Client: The target is a bacterial DUF2249 domain-containing protein: MSDTEQVLDVRNEPPFRRHELIFRTYQALQPGEGFLLVNDHDPKPLYYQFSAEHAGEFTWDYVETGPDVWRVRIGRTAP

The starting nanobody, numbered sequentially, is: QVQLVESGGGLVQAGGSLRLSCAASGRIFSNSIMGWFRQAPGKEREFVAVVHWGDGSTDYAHSVKGRFTISRDNAKNTVYLQMNSLKPEDTAVYYCAVIERRGRGFHRVYWGQGTQVTVSS

Folding the sequences together gives this model.
Amino acid sequence: MSDTEQVLDVRNEPPFRRHELIFRTYQALQPGEGFLLVNDHDPKPLYYQFSAEHAGEFTWDYVETGPDVWRVRIGRTAP
Amino acid sequence: QVQLVESGGGLVQAGGSLRLSCAASGRIFSNSIMGWFRQAPGKEREFVAVVHWGDGSTDYAHSVKGRFTISRDNAKNTVYLQMNSLKPEDTAVYYCAVIERRGRGFHRVYWGQGTQVTVSS
């Protein structure tokens, strides 16, 4: 289970594509699955938007907090 | 349980100002985030401004930075949104929210009923 965690590294993506890629990856998760987001800055606006759209359905855990690399584990809760 | 009551919406001309208030009933925990989201017709609800309840730090959406200011009154469990230099694109229903962190990764959001802000050109 842990061996199959998906990594989504958006650092080489143009900023305008990052939101779509991240939400598409989240929407493809089954309950209980997650992925590791790798970003070049703190994705705070993303966290607030997830809270607006998916409250109670997602998890958000910082793994690395900069300054150059930010890693956040984003998951879909199991029922 | 937290209940939220917004006030202060209305009709204003472009360039004008409005001040929104949101009072929470119940306890707001120190690790909670309280603030404002908005939804224009046909669009998804979007983040506007938040304050972190513990340390008072704030964050703003890029579209409102420099024009909107969030503030809080901890004694009254209330946040305010001062909206200056309003534009027609700010027209939306504005919702107050409390984001409650309850454990490892777990989040709960309480929403108000919304208050309409309309900015005429």

Consultant: All structures and outcomes here are computed predictions, untested by experiment.

Client: What does p.Ile99Phe/p.Gly105Leu do to the nanobody?

Consultant: In CDR3, Ile99 rests on target Ser51, and Gly105 grazes the target's Phe58 to Asp61 strand. Predicted affinity is about the same, so the parent sequence stays. Phe99 also reaches target Ala52, but binder His107 loses its hydrogen bond to target Tyr47; gains and losses may cancel.

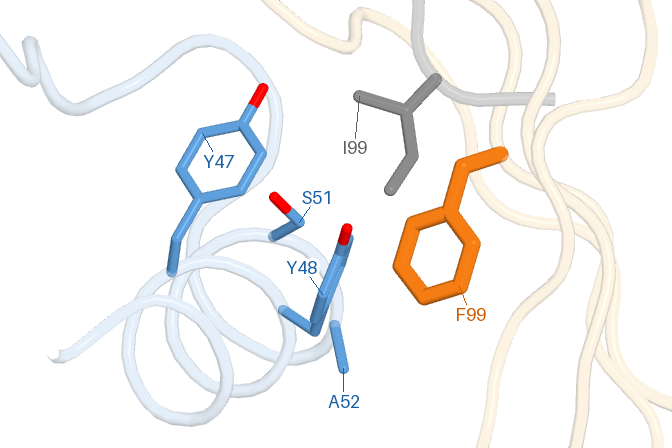
p.Ile99Phe near target Tyr47, Tyr48, Ser51 and Ala52, with the old side chain gray, the new orange and the target blue. Only one of the repeated predictions is pictured each time, with dashes for its possible hydrogen bonds; the text counts only contacts that most of the models share.

Client: And p.Asp59Leu/p.Arg104Lys?

Consultant: Asp59, in CDR2, forms a salt bridge with target Lys44 and a hydrogen bond with target Tyr48; Arg104 skims target Asp61. Computed binding goes down, and no reliable pose emerges. Leucine can make neither of aspartate's bonds, a plausible cause.

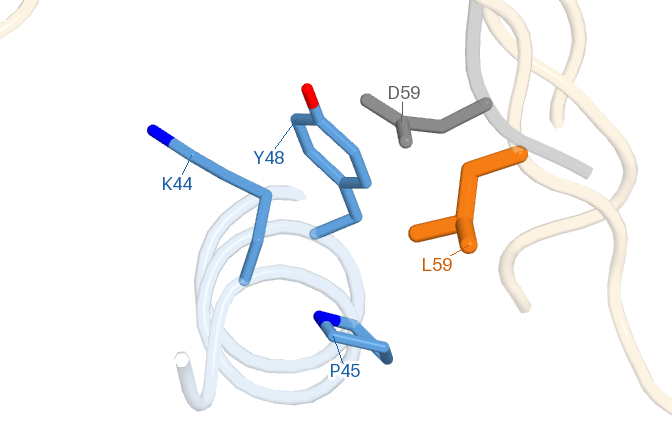
p.Asp59Leu beside target Lys44, Pro45 and Tyr48.

Client: What about p.Arg101His/p.Arg104Gly/p.Gly105Leu?

Consultant: These CDR3 residues only brush the target, at Tyr47, Asp61 and the Phe58 to Asp61 strand respectively. Predicted affinity is essentially unchanged, and the parent stays. Leu105 meets target Thr77, perhaps offsetting the loss of binder His107's hydrogen bond to target Tyr47.

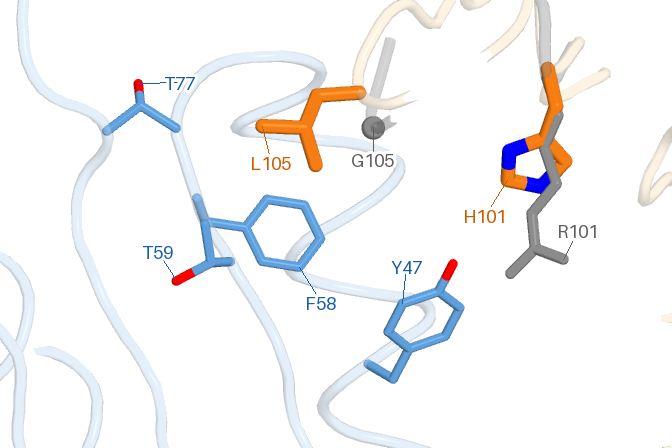
p.Gly105Leu and p.Arg101His with target Tyr47, Phe58, Thr59 and Thr77.

Client: How does p.His52Phe/p.Ile99Val fare?

Consultant: His52, in CDR2, hydrogen-bonds to target Tyr48, while Ile99 touches target Ser51. Predicted affinity is lower, with the pose uncertain. Phenylalanine lacks histidine's bonding nitrogens and valine has less reach, so either could contribute.

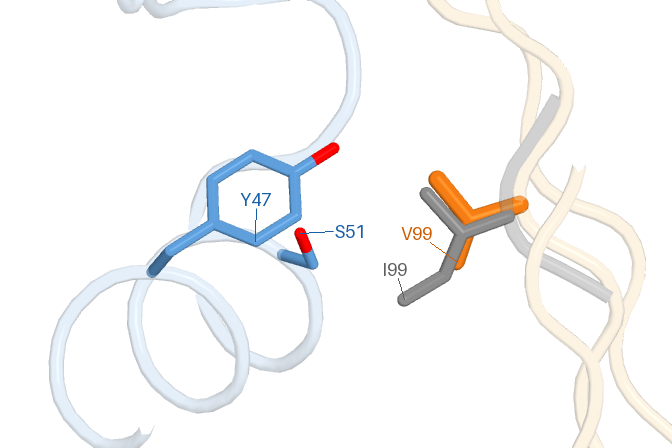
p.Ile99Val overlaid near target Tyr47 and Ser51.

Client: And p.Arg102Pro/p.His107Asn?

Consultant: Arg102 has no lasting target contact. His107 hydrogen-bonds to target Tyr47 and the Gly56 backbone, and leans on Tyr47 and Phe58. Computed binding goes up, making this the parent sequence. Pro102 stays clear and Asn107 touches only lightly, so contacts don't explain the gain; proline may stiffen the loop.

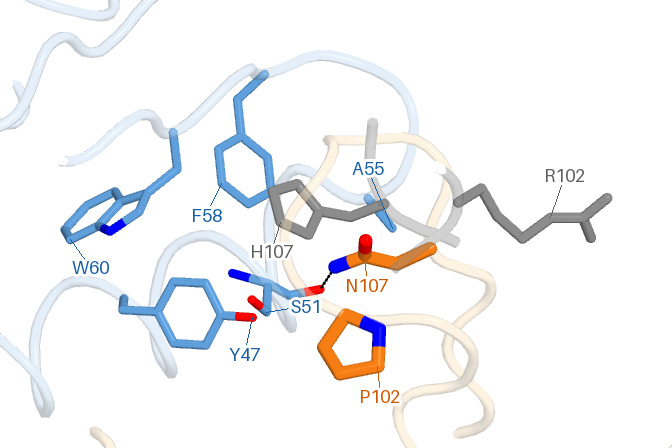
p.His107Asn and p.Arg102Pro with target Tyr47, Ser51, Ala55, Phe58 and Trp60.

Client: What happens with p.Gly103Ser/p.Phe106Arg?

Consultant: Gly103 makes no steady contact, and Phe106 grazes target Gly56. Predicted affinity is higher, and both swaps are kept. Arg106 lies against target Gly56 and Thr77, binder Gly105 bonds backbone to backbone with target Trp60, and framework Glu44 and Arg45 settle against the target helix. The loop seems better seated, though neither swap is isolated.

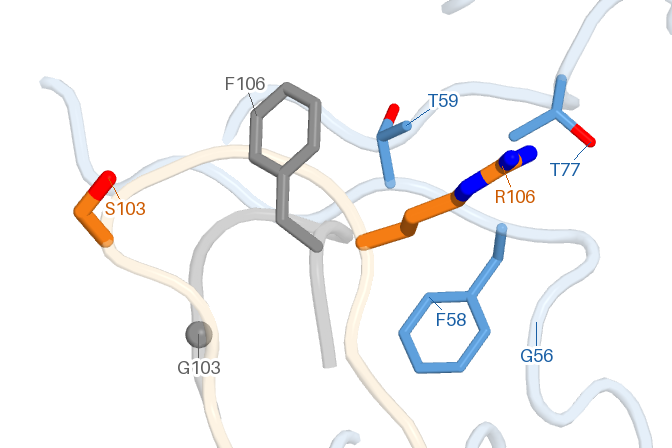
p.Phe106Arg and p.Gly103Ser with target Gly56, Phe58, Thr59 and Thr77.

Client: And p.Ile33Val/p.Val50Trp?

Consultant: Ile33 in CDR1 and Val50 in CDR2 both press against target Tyr48. Computed binding drops sharply, leaving no dependable pose. Shrinking one while greatly enlarging the other probably spoils the fit around that ring.

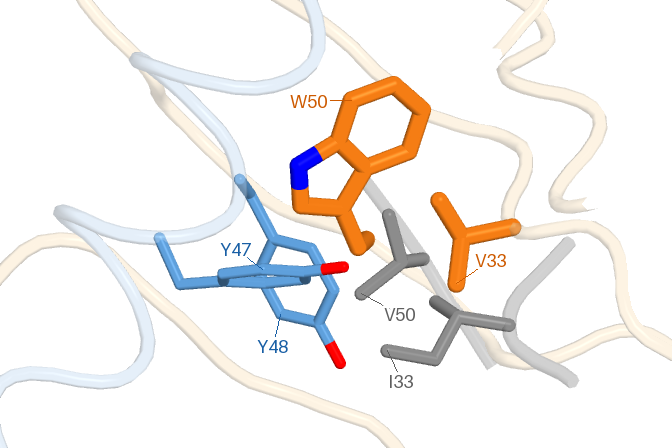
p.Val50Trp and p.Ile33Val beside target Tyr47 and Tyr48.

Client: What of p.Asp59Arg/p.Ile99Gln/p.Arg106Asn?

Consultant: Asp59 holds target Lys44 and Tyr48, Ile99 meets target Ser51, and Arg106 covers target Gly56 and Thr77. Predicted affinity is far lower, and the placement is unresolved. Arg59 would put positive charge beside the target's lysine, though the other swaps may also cost packing.

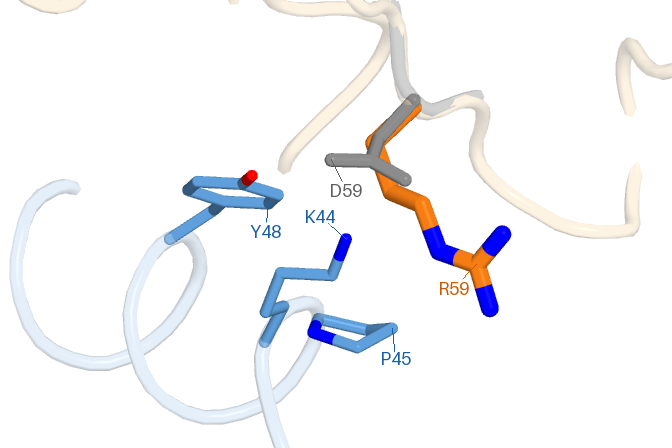
p.Asp59Arg overlaid near target Lys44, Pro45 and Tyr48.

Client: And p.Asp59Gly/p.Gly105Pro?

Consultant: Besides Asp59's bonds to target Lys44 and Tyr48, this involves Gly105's backbone hydrogen bonds to target Trp60 and Asp61. Computed binding goes down steeply, without a trustworthy pose. Glycine removes the carboxylate, and proline has no backbone NH to donate, so both patches may suffer.

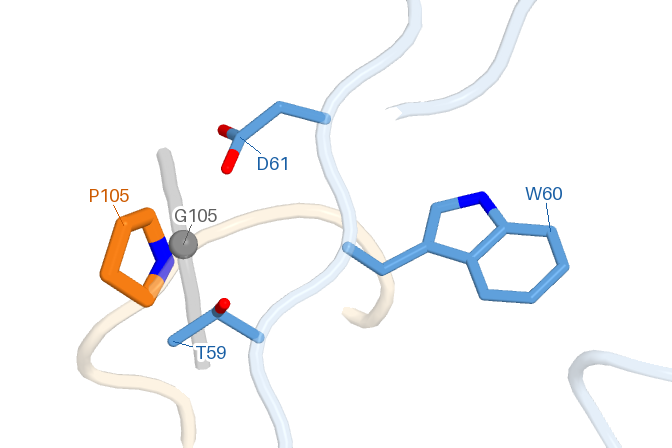
p.Gly105Pro overlaid near target Thr59, Trp60 and Asp61.

Client: How about p.Val50Lys/p.Gly105Leu?

Consultant: Val50 sits against target Tyr48, and Gly105 runs along target Trp60 and Asp61. This mutant has much lower predicted affinity and no settled pose. Lysine may bury a charge in a nonpolar spot. Leu105 was tolerated in earlier mutants, but might not fit now that the loop hugs the strand.

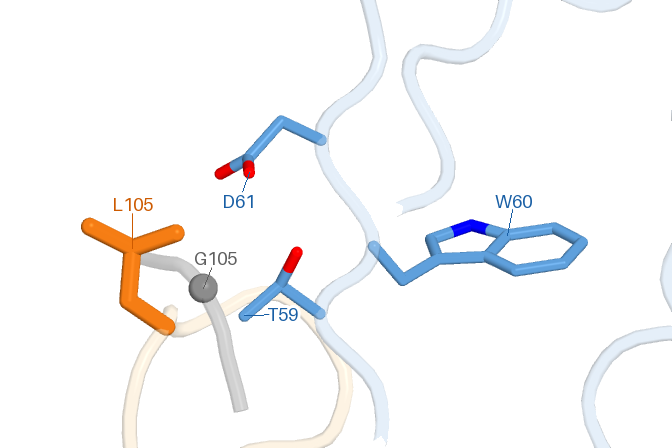
p.Gly105Leu overlaid near target Thr59, Trp60 and Asp61.

Client: And p.Phe29Ser/p.His52Lys/p.Arg101Leu?

Consultant: Phe29, in CDR1, has no steady target contact; His52 bonds to target Tyr48, and Arg101 brushes target Tyr47. Computed binding falls a long way. Lys52 loses hold of Tyr48, binder Asp59 loses its salt bridge, and framework packing loosens, suggesting a disturbed CDR2 patch. Ser29 could also unsettle CDR1.

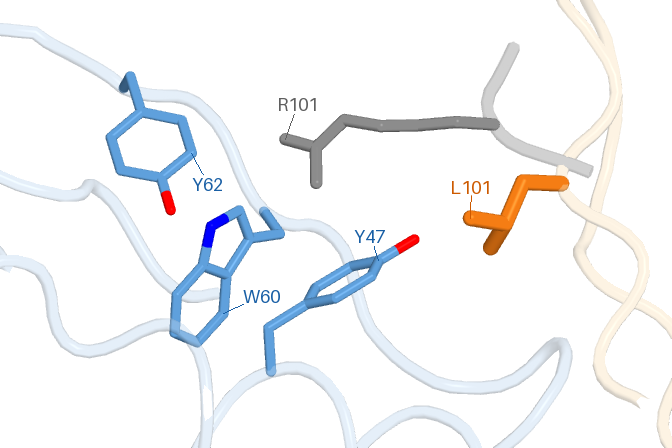
p.Arg101Leu with target Tyr47, Trp60 and Tyr62.

Client: What does p.Arg101Asp/p.Arg106Phe do?

Consultant: Arg101 skims target Tyr47, while Arg106 rests on target Gly56 and Thr77. Predicted affinity is much lower. The pose shifts, Phe106 only grazes Gly56, and framework packing on target Ala52 and Glu53 loosens. Losing Arg106 may undo the loop's seating, although the charge reversal at 101 could share responsibility.

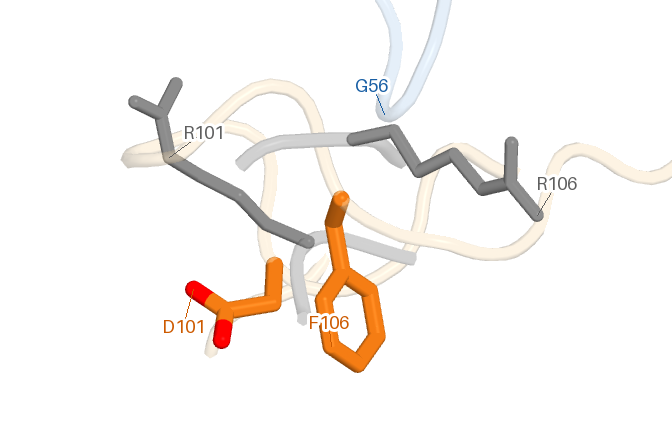
p.Arg106Phe and p.Arg101Asp with target Gly56.

Client: And p.Ile99His/p.Arg106Val/p.Val109Ile?

Consultant: These CDR3 residues touch the target at Ser51, at Gly56 and Thr77, and at Ala55, respectively. Computed binding goes down heavily, with no credible pose. Valine probably cannot span what arginine does, but the swaps cannot be separated.

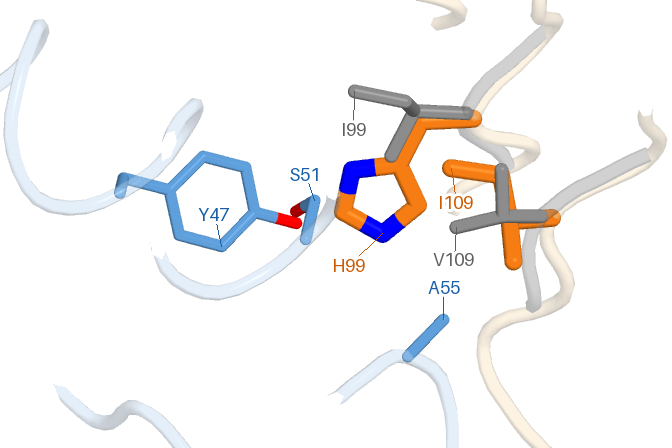
p.Val109Ile and p.Ile99His overlaid near target Tyr47, Ser51 and Ala55.

Client: What about p.Arg101Phe/p.Ser103Gly/p.Asn107His?

Consultant: Arg101 grazes target Tyr47, and Ser103 has no stable partner. In this parent, Asn107 hydrogen-bonds to target Tyr47 and Ser51 and touches Phe58. Predicted affinity ends up far lower. His107 contacts target Ser51, Ala55 and Phe58 without those bonds, and binder Gly105 loses its bond to target Trp60. Compact asparagine may suit this loop arrangement better.

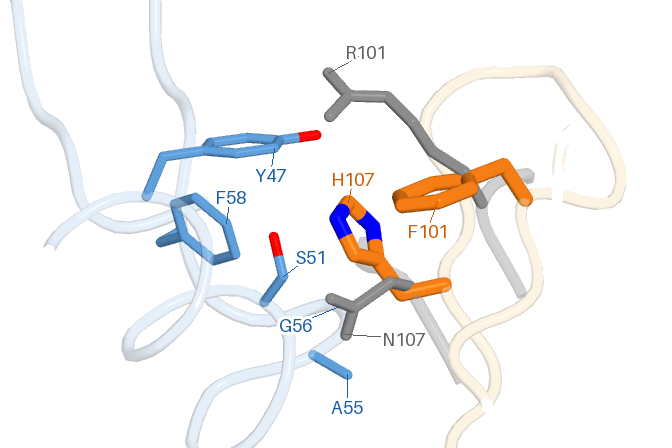
p.Asn107His and p.Arg101Phe with target Tyr47, Ser51, Ala55, Gly56 and Phe58.

Client: And p.His52Tyr/p.Asp59Trp?

Consultant: Both original residues hydrogen-bond to target Tyr48, and Asp59 also pairs with target Lys44. Computed binding goes down greatly, and the pose is undetermined. The larger rings likely crowd Tyr48, while tryptophan forfeits the salt bridge.

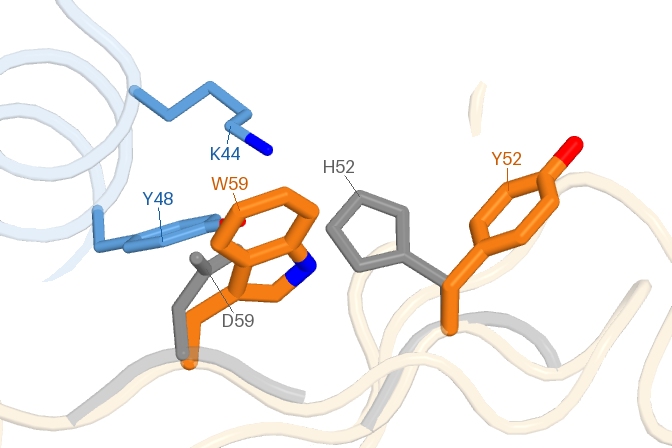
p.Asp59Trp and p.His52Tyr overlaid near target Lys44 and Tyr48.

Client: How does p.Ser32Ala/p.Arg101Gly/p.Ser103Arg fare?

Consultant: Neither Ser32 in CDR1 nor Ser103 keeps a target contact, and Arg101 just brushes target Tyr47. Predicted affinity is higher, so this becomes the parent sequence. Arg103 forms a salt bridge with target Asp42, hydrogen-bonds to Tyr47 and Tyr62, and lies against Lys44, Tyr47, Trp60 and Tyr62. Arginine suits an aromatic patch beside an acid and probably drives the gain, though the other swaps may help.

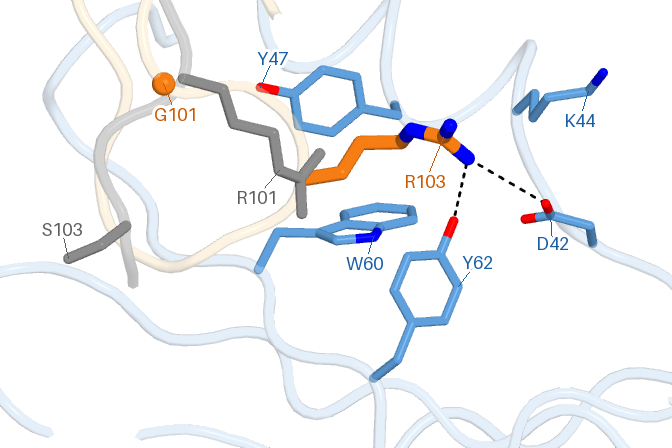
p.Ser103Arg and p.Arg101Gly with target Asp42, Lys44, Tyr47, Trp60 and Tyr62.

Client: And p.Ile33Phe/p.Asp59Glu?

Consultant: Ile33 leans on target Tyr48, and Asp59 touches and bonds to both target Lys44 and Tyr48. Computed binding drops markedly, with no convincing pose. Glutamate keeps the charge but is longer, and phenylalanine is bulkier, so this patch may be sensitive to size.

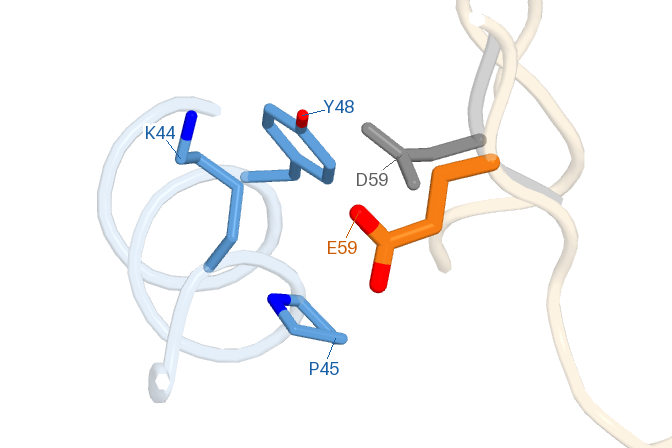
p.Asp59Glu beside target Lys44, Pro45 and Tyr48.

Client: Which design is best overall?

Consultant: It carries p.Ser32Ala/p.Arg102Pro/p.His107Asn/p.Phe106Arg/p.Arg101Gly/p.Gly103Arg relative to the start, with far higher predicted affinity and a confidently modelled interface: QVQLVESGGGLVQAGGSLRLSCAASGRIFSNAIMGWFRQAPGKEREFVAVVHWGDGSTDYAHSVKGRFTISRDNAKNTVYLQMNSLKPEDTAVYYCAVIEGPRRGRNRVYWGQGTQVTVSS

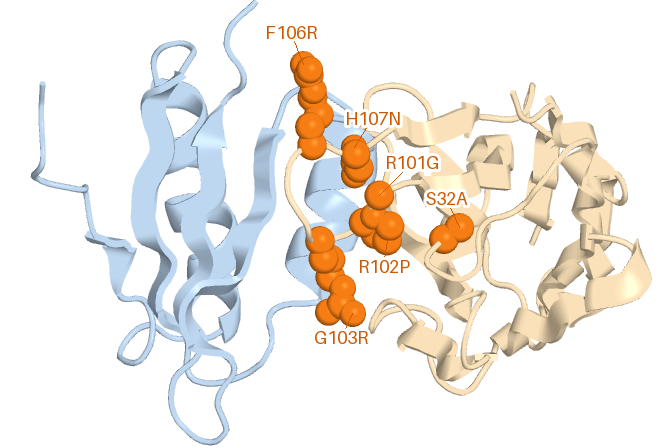
The whole final complex, target pale blue and binder pale orange, with side chains that differ from the start as orange spheres.

Client: What does this target want from a binder?

Consultant: The predictions favor a snug cradle for target Tyr48: nonpolar binder Ile33, Phe47 and Val50, with His52 and Asp59 supplying hydrogen bonds and Asp59 also pairing with target Lys44. Binder Phe37, Arg45, Val109 and Trp111 cover the target's small Ala52 and Ala55.

In CDR3, they favor proline at 102 against target Tyr47, arginine at 103 for target Asp42 and the neighboring aromatics, glycine at 105 for backbone bonding to target Trp60, arginine at 106 over target Gly56 and Thr77, and a small polar asparagine at 107 for target Tyr47 and Ser51.

They argue against resizing the residues around target Tyr48, adding positive charge there, or replacing binder Asp59 or Arg106. Every mutant combines swaps, so these preferences for single positions remain inferences.